# Recognition of a BolA family protein by a nanobody

The starting design was a 125-residue nanobody directed at a BolA family transcriptional regulator from unclassified Gammaproteobacteria. All structures and changes in binding described here came from calculation, and none from measurement.

Target sequence, possibly one domain of the protein: MNDGDLIRERLLQAFAPTYLQVIDESEQHIGHAGYQGGGKHFAIMIASEAFKDLDRVSIHRKIYAVLSDRMPHAIHALRITVIKD

Starting nanobody sequence: QVQLVESGGGVVQTGDSLMLSCTVSGHTSSVFLLGWFRQTPRKQREFVAAIYISVGTPIYGNSVKGRFTVSRDNAKNMVYLRMNSLKPEDTAVYFCAVKLNKDVYVYIPEEYDYWGQGTQVTVSS

Co-folded model of the target and the binder:
Amino acid sequence: MNDGDLIRERLLQAFAPTYLQVIDESEQHIGHAGYQGGGKHFAIMIASEAFKDLDRVSIHRKIYAVLSDRMPHAIHALRITVIKD
Amino acid sequence: QVQLVESGGGVVQTGDSLMLSCTVSGHTSSVFLLGWFRQTPRKQREFVAAIYISVGTPIYGNSVKGRFTVSRDNAKNMVYLRMNSLKPEDTAVYFCAVKLNKDVYVYIPEEYDYWGQGTQVTVSS
């Protein structure tokens, strides 16, 4: 199971999203990835009722907490876009 | 490459419970999301509930939240929709549908790749 699939499965389980895309952006950062030792870059676009009434900082903290054991060595950078339903 | 058969529909009274089943066959390991939709004769298909097959996480439409439960049995390739506290407004043909693509947009029927034939649920006053 690749890292993108792992991220997806964890977010599905944690937040039951109604919209989710997980995009591996590591090729867009080839120069940076080589400089930084090869960790991967992911974009996450996500909508969930679990985020209702939460501010952006709280939502980002929850997403990072779900993935924290994989950072920074496997997941170097996350770009998170929260979609309002 | 995936076939779906709904079962368990019928005629019940207001307040009753009913369980629908969706039997999934064919390339079942490729199924990412299974959704339940319902339709009355003059309305568009309405999202009812869905379940992510790999993780078992459910999603519910607002009109059924708290009354319906979706669950899965991956060993039997079956998904269930347990409907409690049924109302006349729940009367419809119920369809199961599956999505193979891992991009998630749960509510849109056009995002689902394979559909069952439907099973009628009728709730009498």

Residues are numbered sequentially along each chain, without an antibody numbering scheme. The nanobody lay across a target helix, the following loop and a strand. Phe32 of CDR1 rested against the target's helical Arg8 and Leu12. In CDR2, Tyr52, Val55 and Thr57 gathered around Leu12, while Ile59 touched the target's Ala16. In CDR3, Lys102 formed a salt bridge with the target's Asp5, and residues 104 to 107 ran along the target strand from Thr18 to Leu20. Framework Lys65 paired with the target's Glu49. This design served as the first lead.

1. V106S had a strongly negative predicted effect. Val106 in CDR3 had made a backbone hydrogen bond with the target's Thr18 and rested its side chain against that residue. With serine there, the complex could not be modelled reliably. Serine can make the same backbone bond, so the likely loss was valine's branched, nonpolar side chain, which covers neighboring surface and favors an extended backbone.

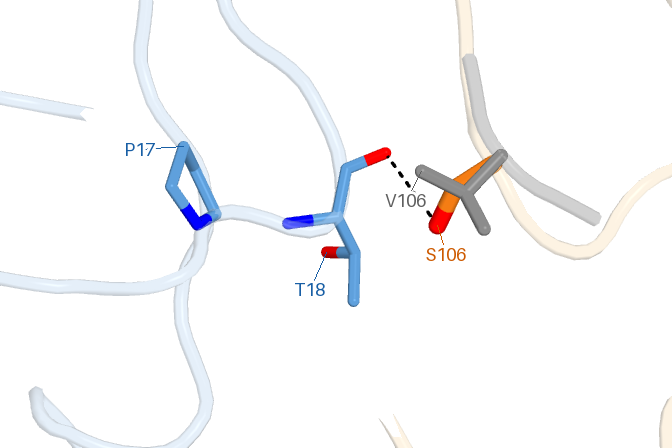
V106S beside target Pro17 and Thr18, with the old side chain in gray, the new one in orange and target residues in blue. Only one of the repeated predictions is pictured each time, with dashes for its possible hydrogen bonds; the text follows the consensus of the predictions, so the two can differ.

2. K102E+V106T+Y107T was heavily disfavored by the calculation. In the current lead, Lys102 paired with the target's Asp5 and lay against Arg8, while Val106 and Tyr107 both touched Thr18. No dependable binding geometry emerged for the mutant. Glutamate might have repelled Asp5, and the threonines offered less nonpolar surface, but their separate effects could not be distinguished.

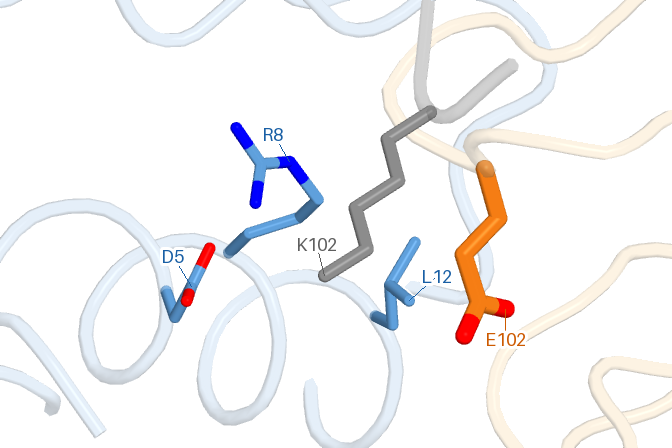
K102E near target Asp5, Arg8 and Leu12, with the mutant laid onto the earlier design's pose.

3. For V104F, the predicted effect was negative. Val104 in CDR3 had fitted against the target's Thr18, Tyr19 and Leu20, sharing a backbone hydrogen bond with Leu20. Phenylalanine only grazed these residues and lost the bond, although the nanobody's Asp103 gained contact with the target's Gln21. The ring was probably too bulky to let the two backbones lie close together.

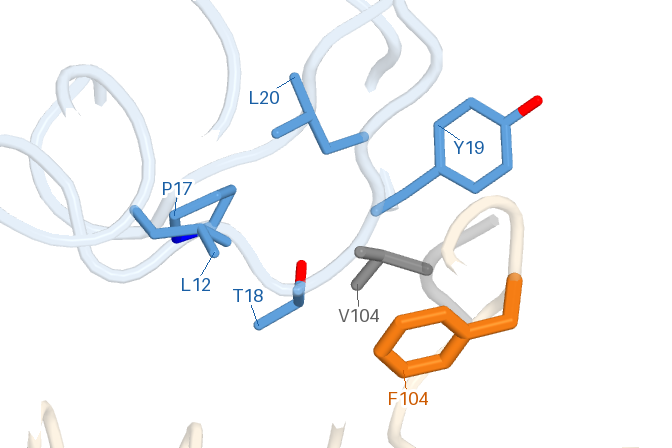
V104F beside target Leu12, Pro17, Thr18, Tyr19 and Leu20.

4. The calculation strongly disfavored V55A+V104I+V106F. Val55 had touched Glu9 and Leu12 on the target helix, and the other two valines had lined the target strand. The mutant's placement was uncertain. All three replacements were nonpolar, suggesting that greasiness alone was insufficient and that size and shape mattered at one or more of these sites.

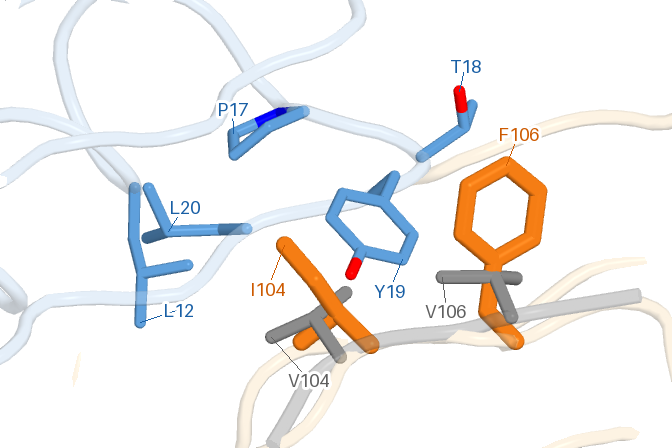
V104I and V106F near target Leu12 and Pro17 to Leu20, with the mutant laid onto the earlier design's pose.

5. V104I+Y105L also produced a large negative effect in the prediction. Val104 had sat against the target strand, with Tyr105 against the target's Tyr19, and the mutant yielded no trustworthy arrangement. Isoleucine may have crowded the strand, or leucine may have been a poor substitute for a flat aromatic ring. Neither edit was tested alone.

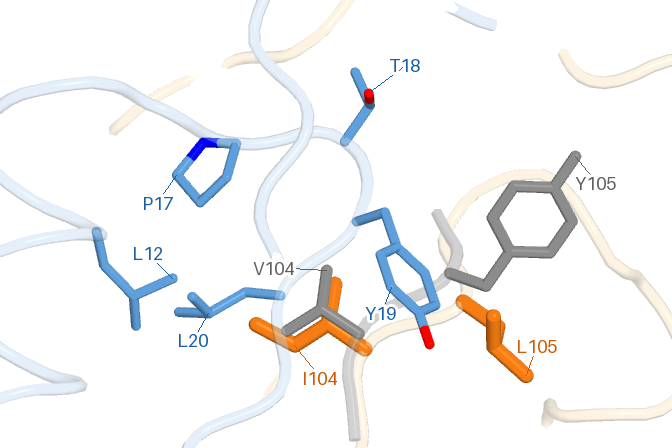
V104I and Y105L with target Leu12 and Pro17 to Leu20.

6. T57V was favored by the calculation and became the current lead. Thr57 in CDR2 had hydrogen-bonded to the backbone of the target's Leu12 and touched Leu12 and Ala16. Valine gave up that bond and settled against Gln13 and Ala16, while the nanobody's Ile59 gained contact with Thr18. Replacing a hydroxyl with a methyl preserves the branched shape, so nonpolar contact at the end of the helix was apparently worth more than the hydrogen bond.

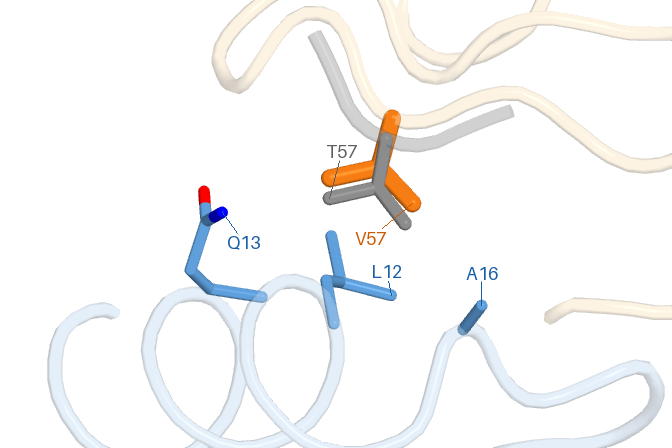
T57V beside target Leu12, Gln13 and Ala16.

7. The predicted effect of F32Y+I108R was positive, and both edits joined T57V in the current lead. Tyr32 touched the target's Arg8 and Leu12 just as phenylalanine had. Position 108 in CDR3 made no persistent target contact before or after, and Val104 lost its backbone bond and side-chain contact with the target's Leu20. These contacts did not explain the gain, which could not be assigned to either edit.

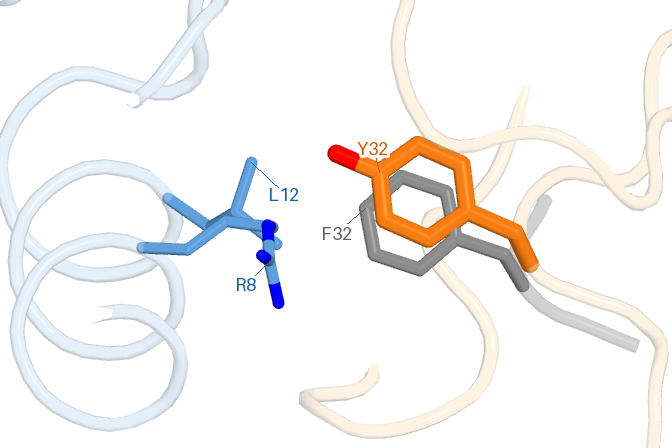
F32Y beside target Arg8 and Leu12.

8. V55R+K102W+Y105S was sharply disfavored in the calculation. The edits removed the valine against the target's Glu9 and Leu12, the lysine paired with Asp5, and the ring against Tyr19. No reliable complex was obtained. Arginine might in principle have paired with Glu9, but the combination brought two bulky side chains to the helix while stripping surface from the strand contact.

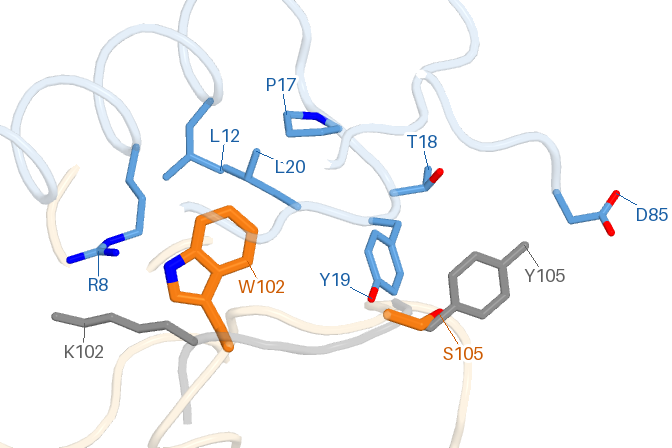
K102W and Y105S with target Arg8, Leu12, Pro17 to Leu20 and Asp85.

9. With Y32F+V57N+V106H, the predicted effect was strongly negative. Tyr32 had met the target's Arg8 and Leu12, Val57 had met Gln13 and Ala16, and Val106 had met Thr18. The mutant could not be placed with confidence. Polar replacements for both valines were plausible causes, in keeping with the single edits at those positions, though the return to Phe32 may have contributed.

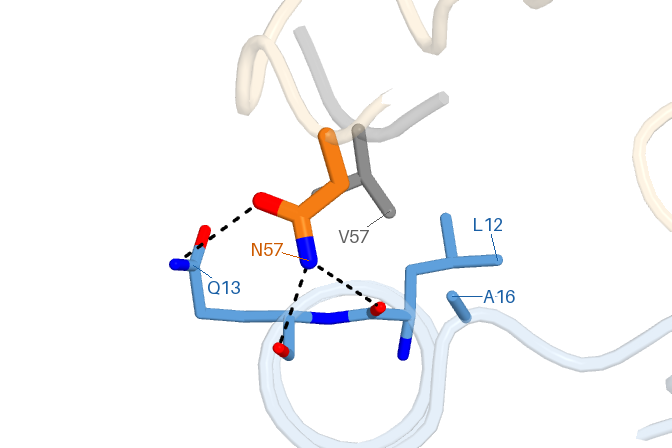
V57N beside target Leu12, Gln13 and Ala16.

10. V106A was disfavored by the calculation. Alanine preserved both the backbone bond and the contact with the target's Thr18. Elsewhere, the nanobody's Val57 gained contact with Leu12, but Tyr32 left Leu12 and Ile59 left Ala16. Together with the serine mutant, this suggested that valine's branched side chain helped seat the nanobody in a way the backbone bond alone could not.

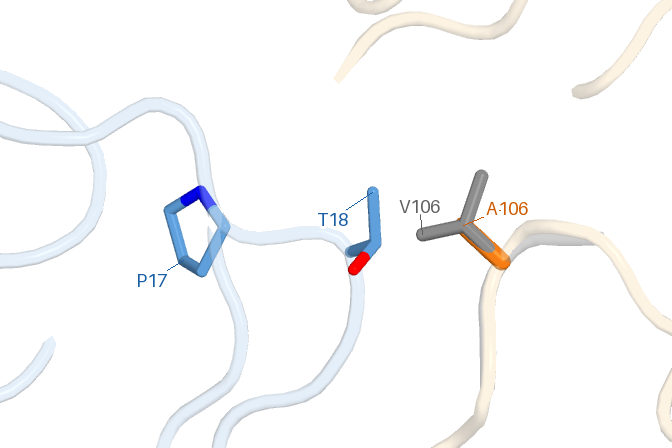
V106A beside target Pro17 and Thr18.

11. A large negative effect was predicted for V55S+V57I+D103N. Ser55 only brushed the target's Leu12 and Gln13, where valine had rested against Glu9 and Leu12. Ile57 added Leu12 to its contacts with Gln13 and Ala16, and Asn103 touched Gln21 as aspartate had. The nanobody's Tyr107 gained a hydrogen bond to Glu49, but Tyr32 lost Arg8 and Leu12, and Ile59 lost Thr18. A loosened hold on the helix was a plausible explanation, although no edit was isolated.

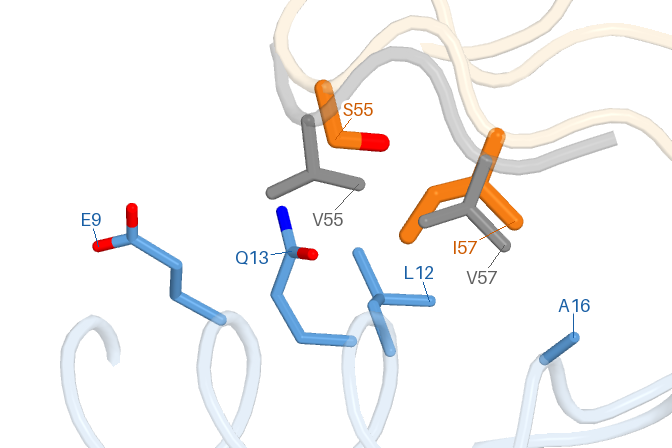
V57I and V55S with target Glu9, Leu12, Gln13 and Ala16.

12. Y107K+E110G+E111S had a positive predicted effect, and all three CDR3 edits were carried into the current lead. Lys107 touched the target's Thr18 as tyrosine had, while positions 110 and 111 still made no lasting target contact. The nanobody's Val57 gained Leu12, Tyr32 lost it, and the salt bridge from Lys102 to Asp5 disappeared. The contacts offered no clear reason for the gain. The more positive loop may have suited nearby acidic target residues such as Glu49 and Asp85.

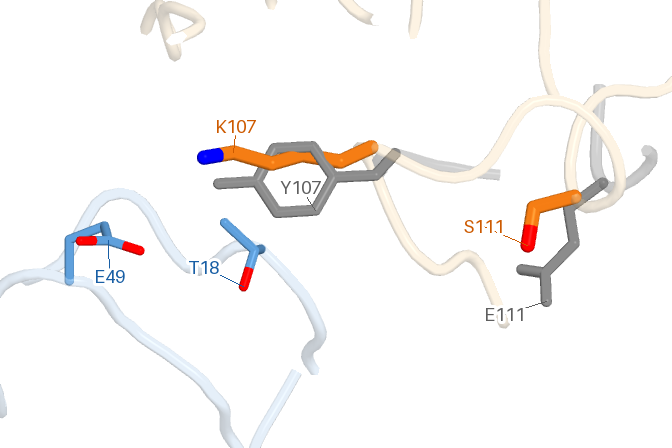
Y107K and E111S with target Thr18 and Glu49.

13. The calculation weighed heavily against Y105D+R108Q. In the current lead, Tyr105 lay against the target's Tyr19 and Asp85, and Arg108 by now formed a salt bridge with Asp85, the last residue of the target sequence. The mutant had no reliable bound arrangement. Removing the ring and the positive charge while introducing a carboxylate probably made this part of CDR3 a poor partner for the acidic chain end.

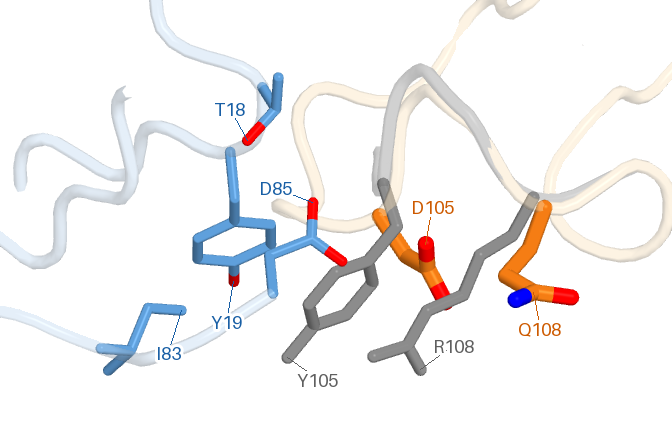
Y105D and R108Q near target Thr18, Tyr19, Ile83 and Asp85, with the mutant laid onto the earlier design's pose.

14. For Y52R+I59V, the predicted effect was markedly negative. Arg52 retained tyrosine's contact with the target's Leu12 and its hydrogen bond to the Pro17 backbone, and added contact with Pro17 itself. The shorter Val59 only skimmed Ala16, Pro17 and Thr18, whereas isoleucine had sat against Ala16 and Thr18. The nanobody's Lys102 regained its salt bridge to Asp5, and Asp103 lost a hydrogen bond to Tyr19. The polar contacts that survived or returned apparently could not offset the loss of the ring, the shorter reach at 59, or both.

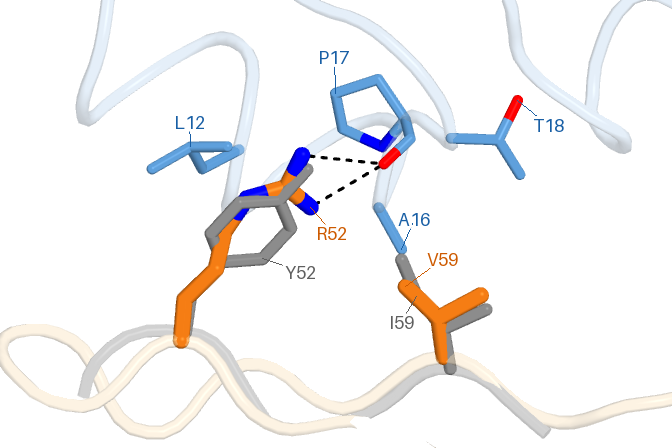
Y52R and I59V with target Leu12, Ala16, Pro17 and Thr18.

15. Y32F+K102P+Y105F was strongly disfavored by the calculation. Tyr32 and Lys102 had touched the target's Arg8, and Tyr105 had touched Tyr19 and Asp85. None of the replacements kept a stable target contact, and Lys107 also left Thr18. Proline may have distorted CDR3 by restricting its backbone, but the loss of either tyrosine hydroxyl could also have mattered.

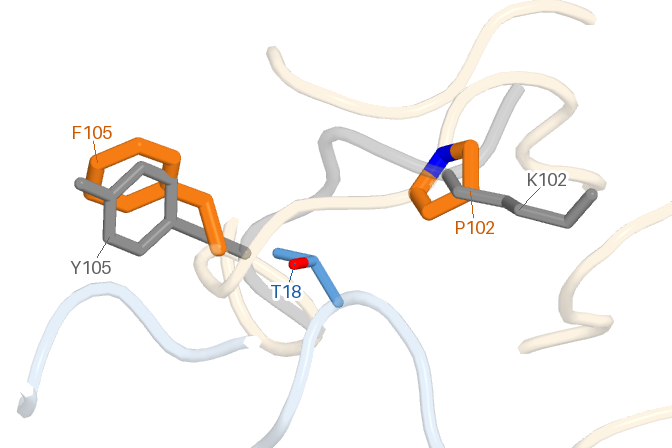
K102P and Y105F with target Thr18, the old binder being laid onto the new pose.

16. The predicted effect of Y32F+Y52N was negative by a wide margin. Tyr32 had lain against the target's Arg8, while Tyr52 had covered Leu12 and hydrogen-bonded to the Pro17 backbone. The calculation found no dependable placement for the mutant. Since Phe32 had been compatible with the starting complex, suspicion fell more on the short, polar Asn52, though this remained an inference.

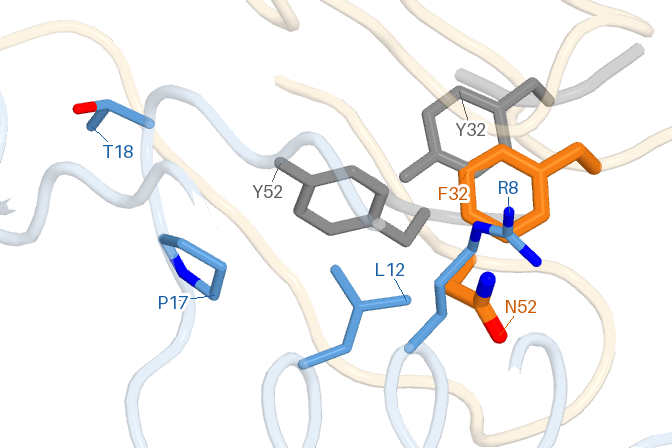
Y52N and Y32F with target Arg8, Leu12, Pro17 and Thr18.

The best design overall was mutant 12, which carried F32Y+T57V+Y107K+I108R+E110G+E111S. Its predicted binding was far better than that of the starting design, and its interface was modelled with confidence.

Final nanobody sequence: QVQLVESGGGVVQTGDSLMLSCTVSGHTSSVYLLGWFRQTPRKQREFVAAIYISVGVPIYGNSVKGRFTVSRDNAKNMVYLRMNSLKPEDTAVYFCAVKLNKDVYVKRPGSYDYWGQGTQVTVSS

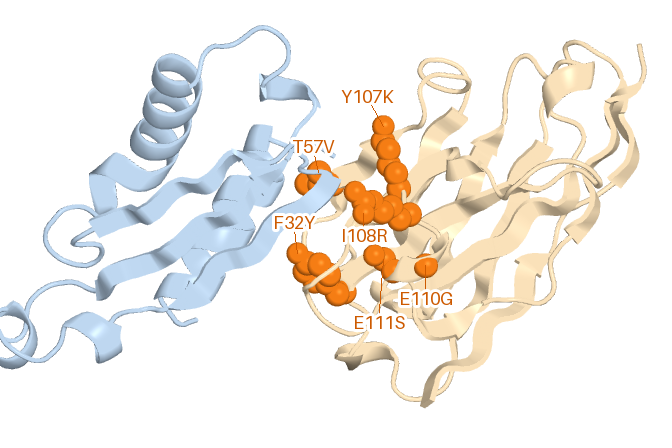
The whole final complex, with the target in pale blue, the nanobody in pale orange and side chains that differ from the start as orange spheres.

At the target's helix and loop, the predictions favored a fitted, largely nonpolar surface. The nanobody's Tyr52, Val55 and Val57 surrounded Leu12, with Tyr52 also bonding to the Pro17 backbone and Ile59 reaching Ala16 and Thr18. Tyr32 and Lys102 lay against Arg8. The clearest isolated preference here was valine over threonine at 57, even at the cost of a hydrogen bond.

At the strand, the predictions favored valine at nanobody position 106, with its backbone bonded to the target's Thr18, and valine over phenylalanine at 104, although Val104 made no steady contact in the final model. The favored design also placed Tyr105 and hydrogen-bonding Asp103 at the target's Tyr19, Lys107 at Thr18 and Arg108 at Asp85, and it lacked the glutamates at 110 and 111. Support for these choices came only from combined edits.

The predictions argued most directly against serine or alanine at 106 and phenylalanine at 104. Less directly, they discouraged replacing Tyr52, Val55, Lys102 or Tyr105, shortening Ile59, and bringing negative charge toward the target's Asp85.